User: The target is the phosphinothricin acetyltransferase YwnH from Eubacteriaceae.

Target sequence: MTRTLETAGKRIAVRLAKEKDYQRILDILNAAILERRVTALLTPVTMESRRGWFKEHSDGVHPIYVAEKDGIVAGWMAVTAYRCGREGFKHACEISYYIAPEFRGSGIGSSLMEHVIRESRKRGLKNLMAVIFADNLGSQRLAYKYGFKIWGTFPEIVEIDGRTTDCYQMGLKL

Starting binder sequence: DKDEEEENQRQRRKLRKQLDKASDYLLRLPMLLQKLERRKRKSGGGQSARLEEQIEAIRAMIRRLDAYMKKIREKLDSLD

All structures and binding effects discussed here are computed, and none is measured.

I'd welcome your opinion on whether changing the binder's lysine 2 to arginine pushes its affinity up or down.

Model: Neither direction, the predictions suggest. Position 2 lies at the start of the binder's first helix, where neither side chain keeps a lasting contact with the target. The starting binder remains the parent sequence.

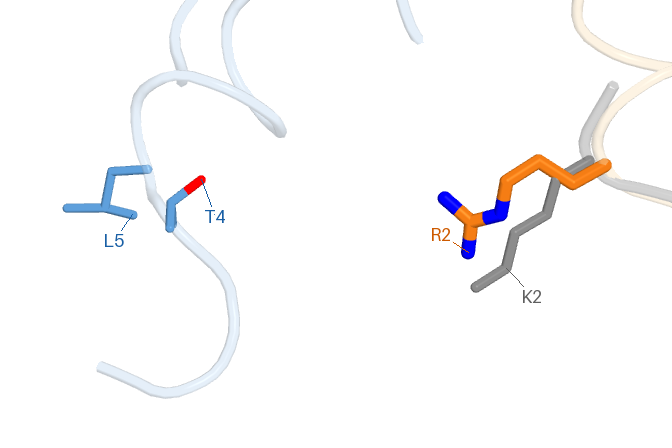
Lysine 2 to arginine, with the old side chain in gray, the new one in orange and target residues Thr4 and Leu5 in blue. Here and below, any dashes link polar atoms that lie close in one sampled model; the text goes by what most predictions agree on, which may be fewer bonds.

User: For binding to the target, is the serine 23 to alanine variant an upgrade or a downgrade?

Model: A large predicted upgrade. Both residues rest against the target's Lys145 from the first helix, so the contacts alone don't explain the gain. Alanine favors helices and has no hydroxyl to bury, which may suit a snug spot beside the lysine's hydrocarbon stem. This candidate becomes the parent sequence.

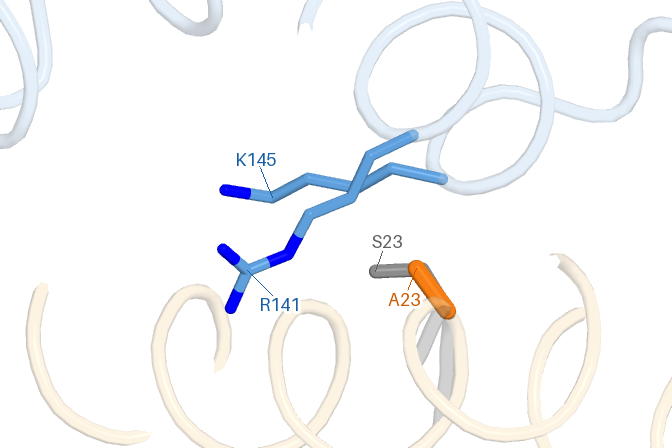
Serine 23 to alanine, with target residues Arg141 and Lys145.

User: Tell me plainly whether arginine 16 to threonine helps or harms binding.

Model: It harms predicted binding badly. The binder's Arg16, in the first helix, lies against the target's Ser110, hydrogen bonds to its Ser111 and forms a salt bridge with its Glu114. Threonine only grazes target Lys145. Binder Asp80 also loses its salt bridge to target Arg118, though binder Asp24 gains contact with target Arg141. A short, branched side chain may sacrifice both reach and helix stability. Arginine stays.

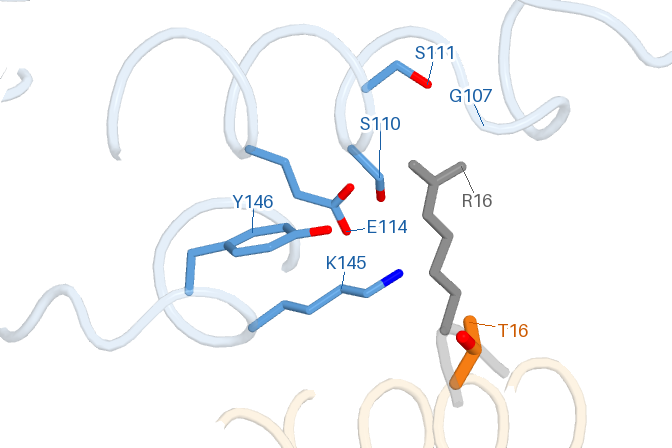
Arginine 16 to threonine, with target residues including Ser110, Ser111, Glu114 and Lys145.

User: Does alanine 23 to glutamate push affinity up or down?

Model: Far down, by prediction. Alanine fits against the target's Lys145, whereas this candidate has no reliable bound arrangement from which to read contacts. Glutamate might seem a natural partner for lysine, but the spot is probably too tight for a larger, charged group. Alanine stays.

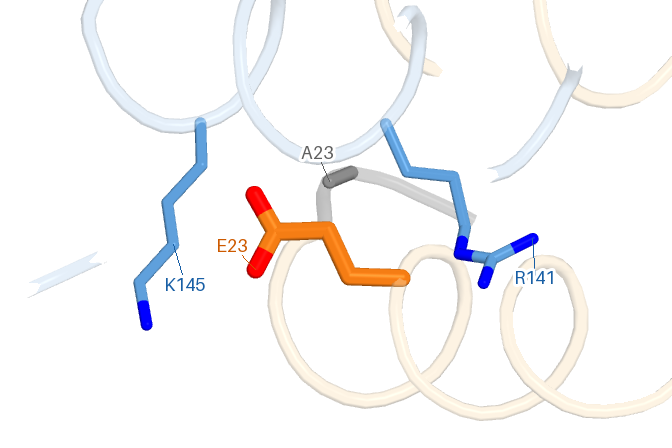
Alanine 23 to glutamate, with target residues Arg141 and Lys145.

User: Is aspartate 20 to glutamate, together with aspartate 24 to valine, an upgrade or a downgrade?

Model: A severe computed downgrade. In the parent sequence, these first-helix aspartates form salt bridges, Asp20 with the target's Lys145 and Asp24 with its Arg141. The candidate cannot be placed on the target with confidence. Lengthening one acid and removing the other may spoil the charge pairing, but neither change can be blamed separately. Both are dropped.

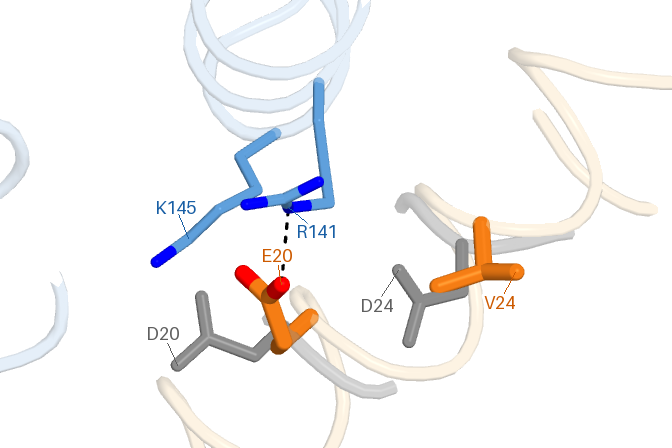
Aspartate 20 to glutamate and aspartate 24 to valine, with target residues Arg141 and Lys145.

User: Does arginine 73 to tyrosine help or harm binding?

Model: It harms modelled binding greatly. From the binder's second helix, Arg73 hydrogen bonds to the backbone of target Lys145 and leans on target Tyr146. Tyrosine keeps both interactions and also reaches target Gly147. Elsewhere, binder Ala23 gains contact with target Arg141, while binder Leu27 loses target Leu137. The rigid ring may shift how the helices sit. The change is discarded.

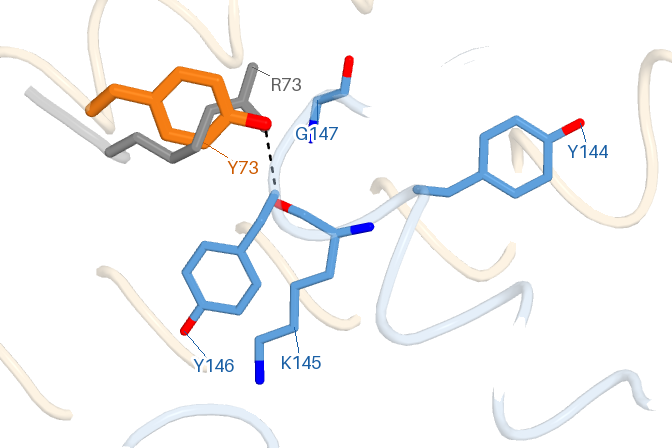
Arginine 73 to tyrosine, with target residues Tyr144, Lys145, Tyr146 and Gly147.

User: What is your opinion of proline 30 to histidine with arginine 39 to alanine: affinity up or down?

Model: Up, in the predictions. The binder's Pro30 only brushes the target's Tyr144, while histidine lies against it and adds a hydrogen bond. Removing a proline may also steady the first helix. Further along that helix, position 39 has no persistent target contact with either residue. Histidine is thus the likelier contributor, although the changes aren't tested apart. Both enter the parent sequence.

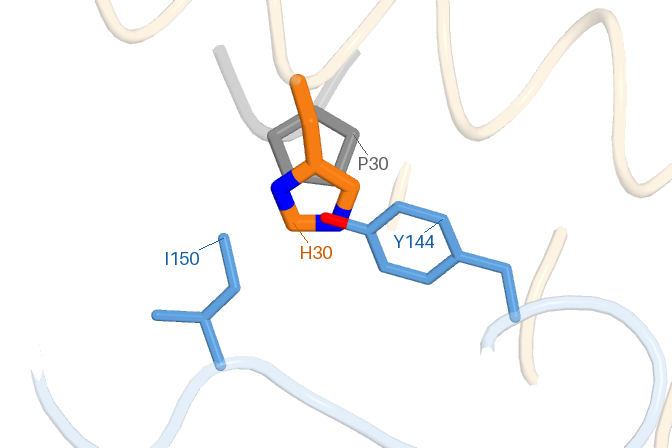
Proline 30 to histidine, with target residues Tyr144 and Ile150.

User: Is the leucine 27 to glutamate variant an upgrade or a downgrade?

Model: A major downgrade in expected binding. The binder's Leu27, in the first helix, nestles among the target's Leu137, Gln140 and Tyr144. With glutamate, no dependable complex emerges. Burying a charge on this partly greasy patch is probably costly, and leucine is retained.

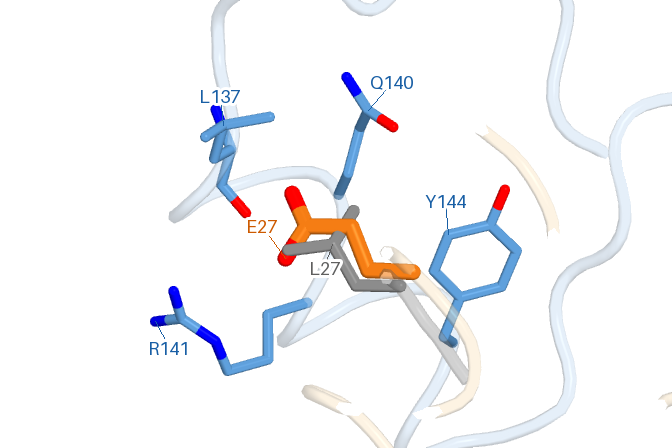
Leucine 27 to glutamate, with target residues Leu137, Gln140, Arg141 and Tyr144.

User: Plainly, does glutamine 34 to histidine help or harm?

Model: It helps predicted binding. The binder's Gln34, later in the first helix, hardly reaches the target's Tyr168. Histidine settles against target Ala134, Asp166 and Tyr168 and hydrogen bonds to that aspartate, suggesting that a polar ring suits this mixed surface. Binder Arg41 gains a salt bridge to target Asp166, and binder Asp20 a backbone hydrogen bond with target Arg141, while the bridge from binder Asp80 to target Arg118 disappears. This candidate is the new parent sequence.

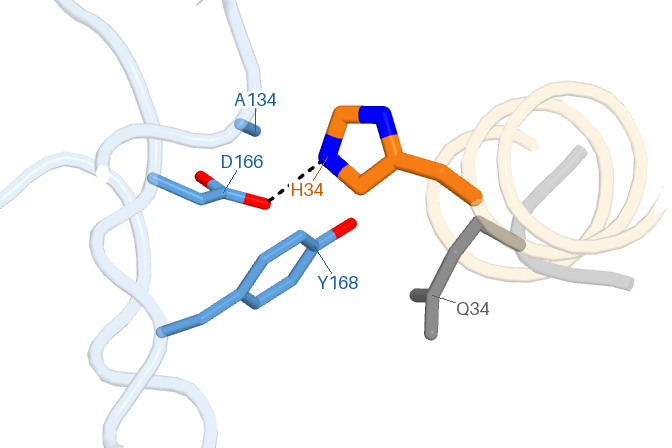
Glutamine 34 to histidine, with target residues Ala134, Asp166 and Tyr168.

User: Do arginine 13 to methionine and leucine 26 to valine together move affinity up or down?

Model: Neither way, as computed. Both lie in the binder's first helix. Methionine gives up only a glancing contact with the target's Glu6, and valine meets target Tyr144 as leucine does. A smaller aliphatic residue seems adequate at position 26, but the parent sequence stays as it is.

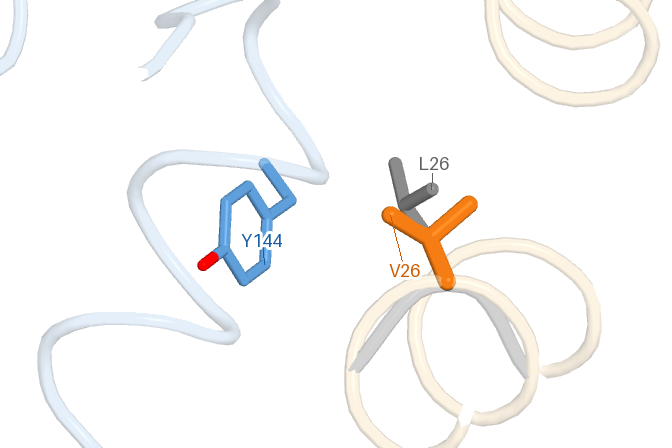
Leucine 26 to valine, with target residue Tyr144.

User: Would you call histidine 30 to asparagine an upgrade or a downgrade?

Model: A steep predicted downgrade. In the current parent sequence, His30 rests on the target's Tyr144 without a hydrogen bond. Asparagine keeps the contact and adds such a bond, so the contacts don't account for the loss. Histidine's broad ring may matter more than hydrogen bonding here. It stays.

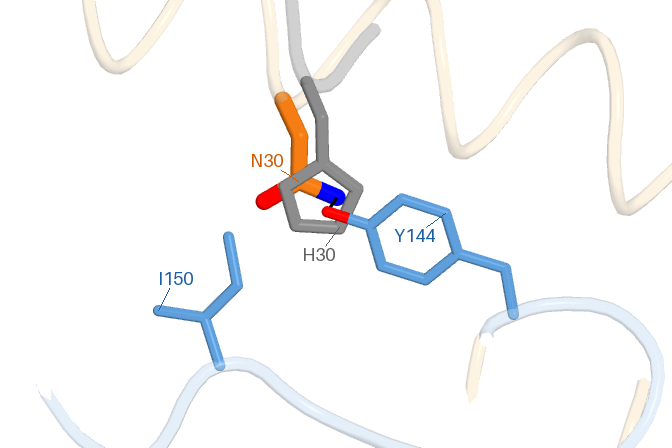
Histidine 30 to asparagine, with target residues Tyr144 and Ile150.

User: Tell me whether alanine 23 to aspartate helps or harms binding.

Model: It harms expected binding severely. Alanine tucks against the target's Lys145, but aspartate yields no trustworthy placement of the binder. With both acids faring poorly and serine well behind alanine, this position appears to need something small and nonpolar. The change is dropped.

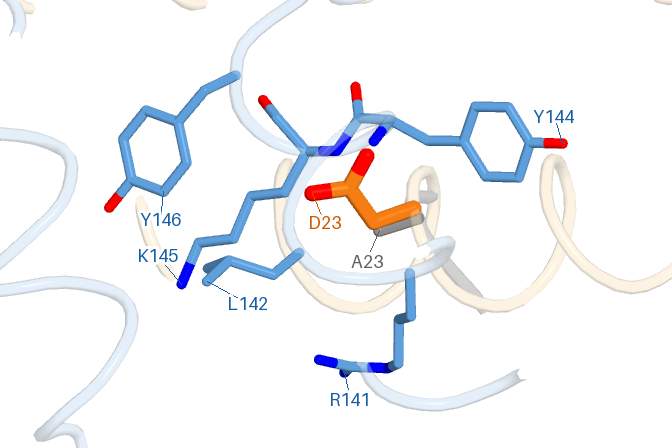
Alanine 23 to aspartate, laid onto the pose of the parent sequence, with target residues including Arg141, Leu142 and Lys145.

User: Does leucine 27 to glycine, paired with arginine 38 to histidine, send affinity up or down?

Model: Down, the predictions say. Binder Leu27 now contacts the target's Leu137, Gln140, Arg141 and Tyr144, of which glycine merely skims Leu137 and Tyr144. In the same helix, binder Arg38 lightly touches target Glu156 and Asp166, and histidine brushes only the former. Some packing is gained elsewhere, but binder Asp20 loses its bonds to target Arg141, and binder Met31 leaves target Leu137. Lost hydrophobic contact and a floppier helix are plausible causes, though the changes aren't separated. Neither is kept.

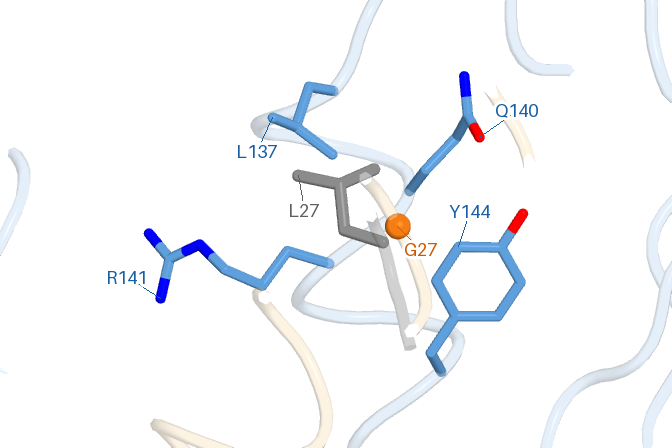
Leucine 27 to glycine, with target residues Leu137, Gln140, Arg141 and Tyr144.

User: And leucine 27 to phenylalanine: upgrade or downgrade?

Model: A large downgrade in modelled binding. Phenylalanine meets the same target residues as leucine, but binder Asp20 loses its salt bridge and backbone hydrogen bond with target Arg141, and binder His34 parts from target Ala134. The bulkier ring may wedge the helix away on either side. Leucine remains.

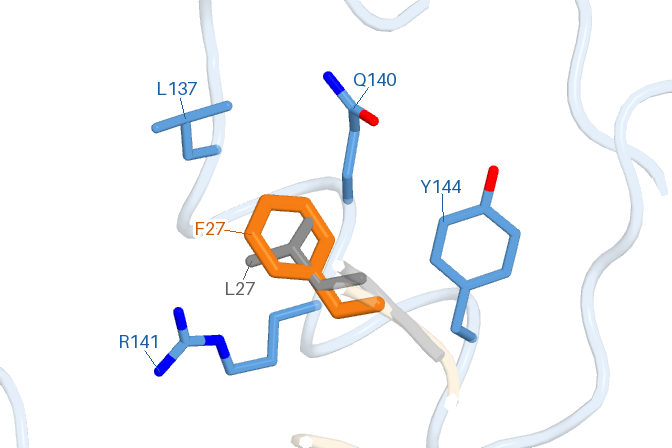
Leucine 27 to phenylalanine, with target residues Leu137, Gln140, Arg141 and Tyr144.

User: On the current parent sequence, does arginine 73 to tyrosine help or harm?

Model: It harms predicted binding again, though less sharply. Tyrosine preserves arginine's backbone hydrogen bond to target Lys145 and its contact with target Tyr146, adding packing on the former and a backbone bond to the latter. Binder His30, Arg41 and Asp66 also gain contacts, while binder Leu19 loses target Lys145. The contacts give no clear explanation, but arginine's flexibility and charge may better suit the backbone carbonyls at the end of this target helix. Arginine is kept.

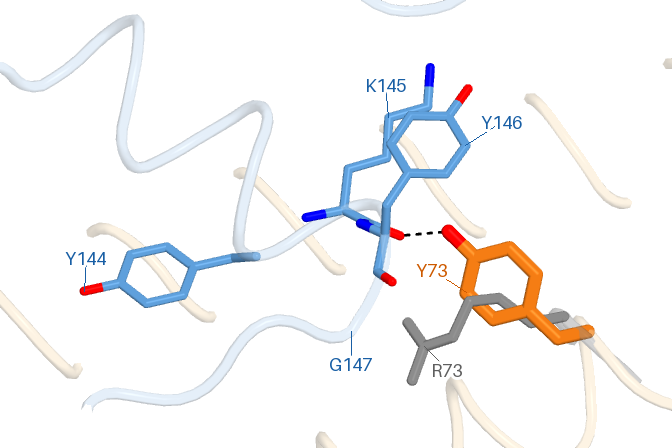
Arginine 73 to tyrosine, with target residues Tyr144, Lys145, Tyr146 and Gly147.

User: In your opinion, does leucine 26 to phenylalanine push affinity up or down?

Model: Down, as modelled. Either residue lies against the target's Tyr144, but with phenylalanine, binder Asp20 loses its bonds to target Arg141 and binder His34 loses target Ala134. The same losses accompany phenylalanine at binder position 27, suggesting that this stretch has little spare room. The parent sequence is unchanged.

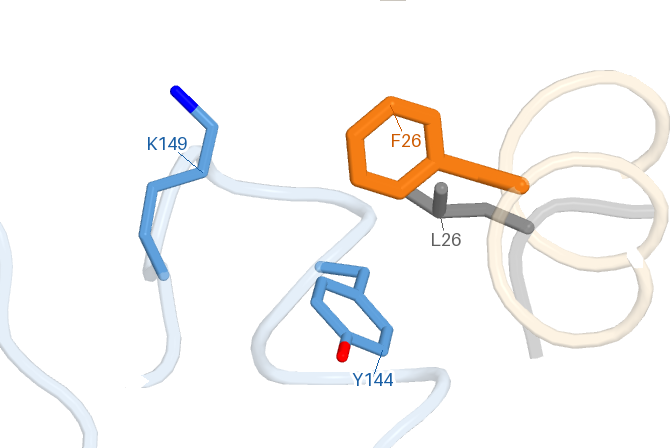
Leucine 26 to phenylalanine, with target residues Tyr144 and Lys149.

User: Is aspartate 1 to histidine plus arginine 16 to glutamate an upgrade or a downgrade?

Model: Neither; it is a predicted sideways move. Position 1, at the binder's tip, holds no stable target contact either way. At position 16, the salt bridge to target Glu114 gives way to neighboring negative charges, so the contacts don't explain the tolerance. Unless the histidine compensates, the bridge seems dispensable. Arginine and glutamate are both longer and more helix-friendly than threonine, which may be what counts. Neither change is adopted.

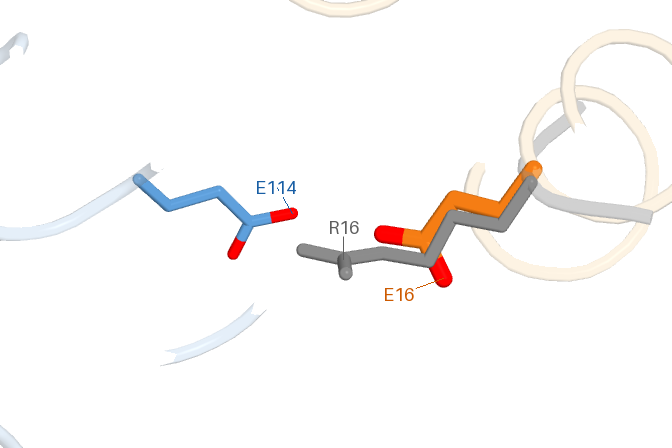
Arginine 16 to glutamate, with target residue Glu114.

User: Which candidate is best overall, and what does this target want from a binder?

Model: The best carries serine 23 to alanine, proline 30 to histidine, glutamine 34 to histidine and arginine 39 to alanine. Its predicted binding is far better than the starting binder's, and its interface is modelled with confidence.

Final sequence: DKDEEEENQRQRRKLRKQLDKAADYLLRLHMLLHKLERAKRKSGGGQSARLEEQIEAIRAMIRRLDAYMKKIREKLDSLD

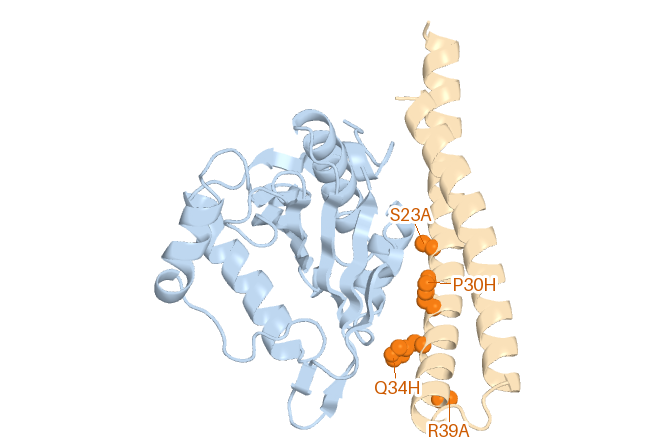
The whole final complex, with the target in pale blue, the binder in pale orange and side chains that differ from the start as orange spheres.

The predictions favor a helix fitted closely along the target's Leu137, Arg141, Tyr144 and Lys145. On the binder, that means a small alanine at 23, leucine at 27 and a modest aliphatic residue at 26, with Leu19 and Met31 packing on either side. They favor histidine at 30 against target Tyr144, and at 34 against target Ala134, Asp166 and Tyr168.

Around this core, they favor keeping binder Asp20 and Asp24 opposite target Arg141 and Lys145, and binder Arg73 at the backbone of that lysine. Binder Arg41 pairs with target Asp166, though its importance is untested, and binder position 16 seems to need a long, helix-friendly residue more than a particular charge. The choices to avoid in the binder are acids at 23 or 27, phenylalanine at 26 or 27, threonine at 16, asparagine at 30, tyrosine at 73 and probably glycine at 27.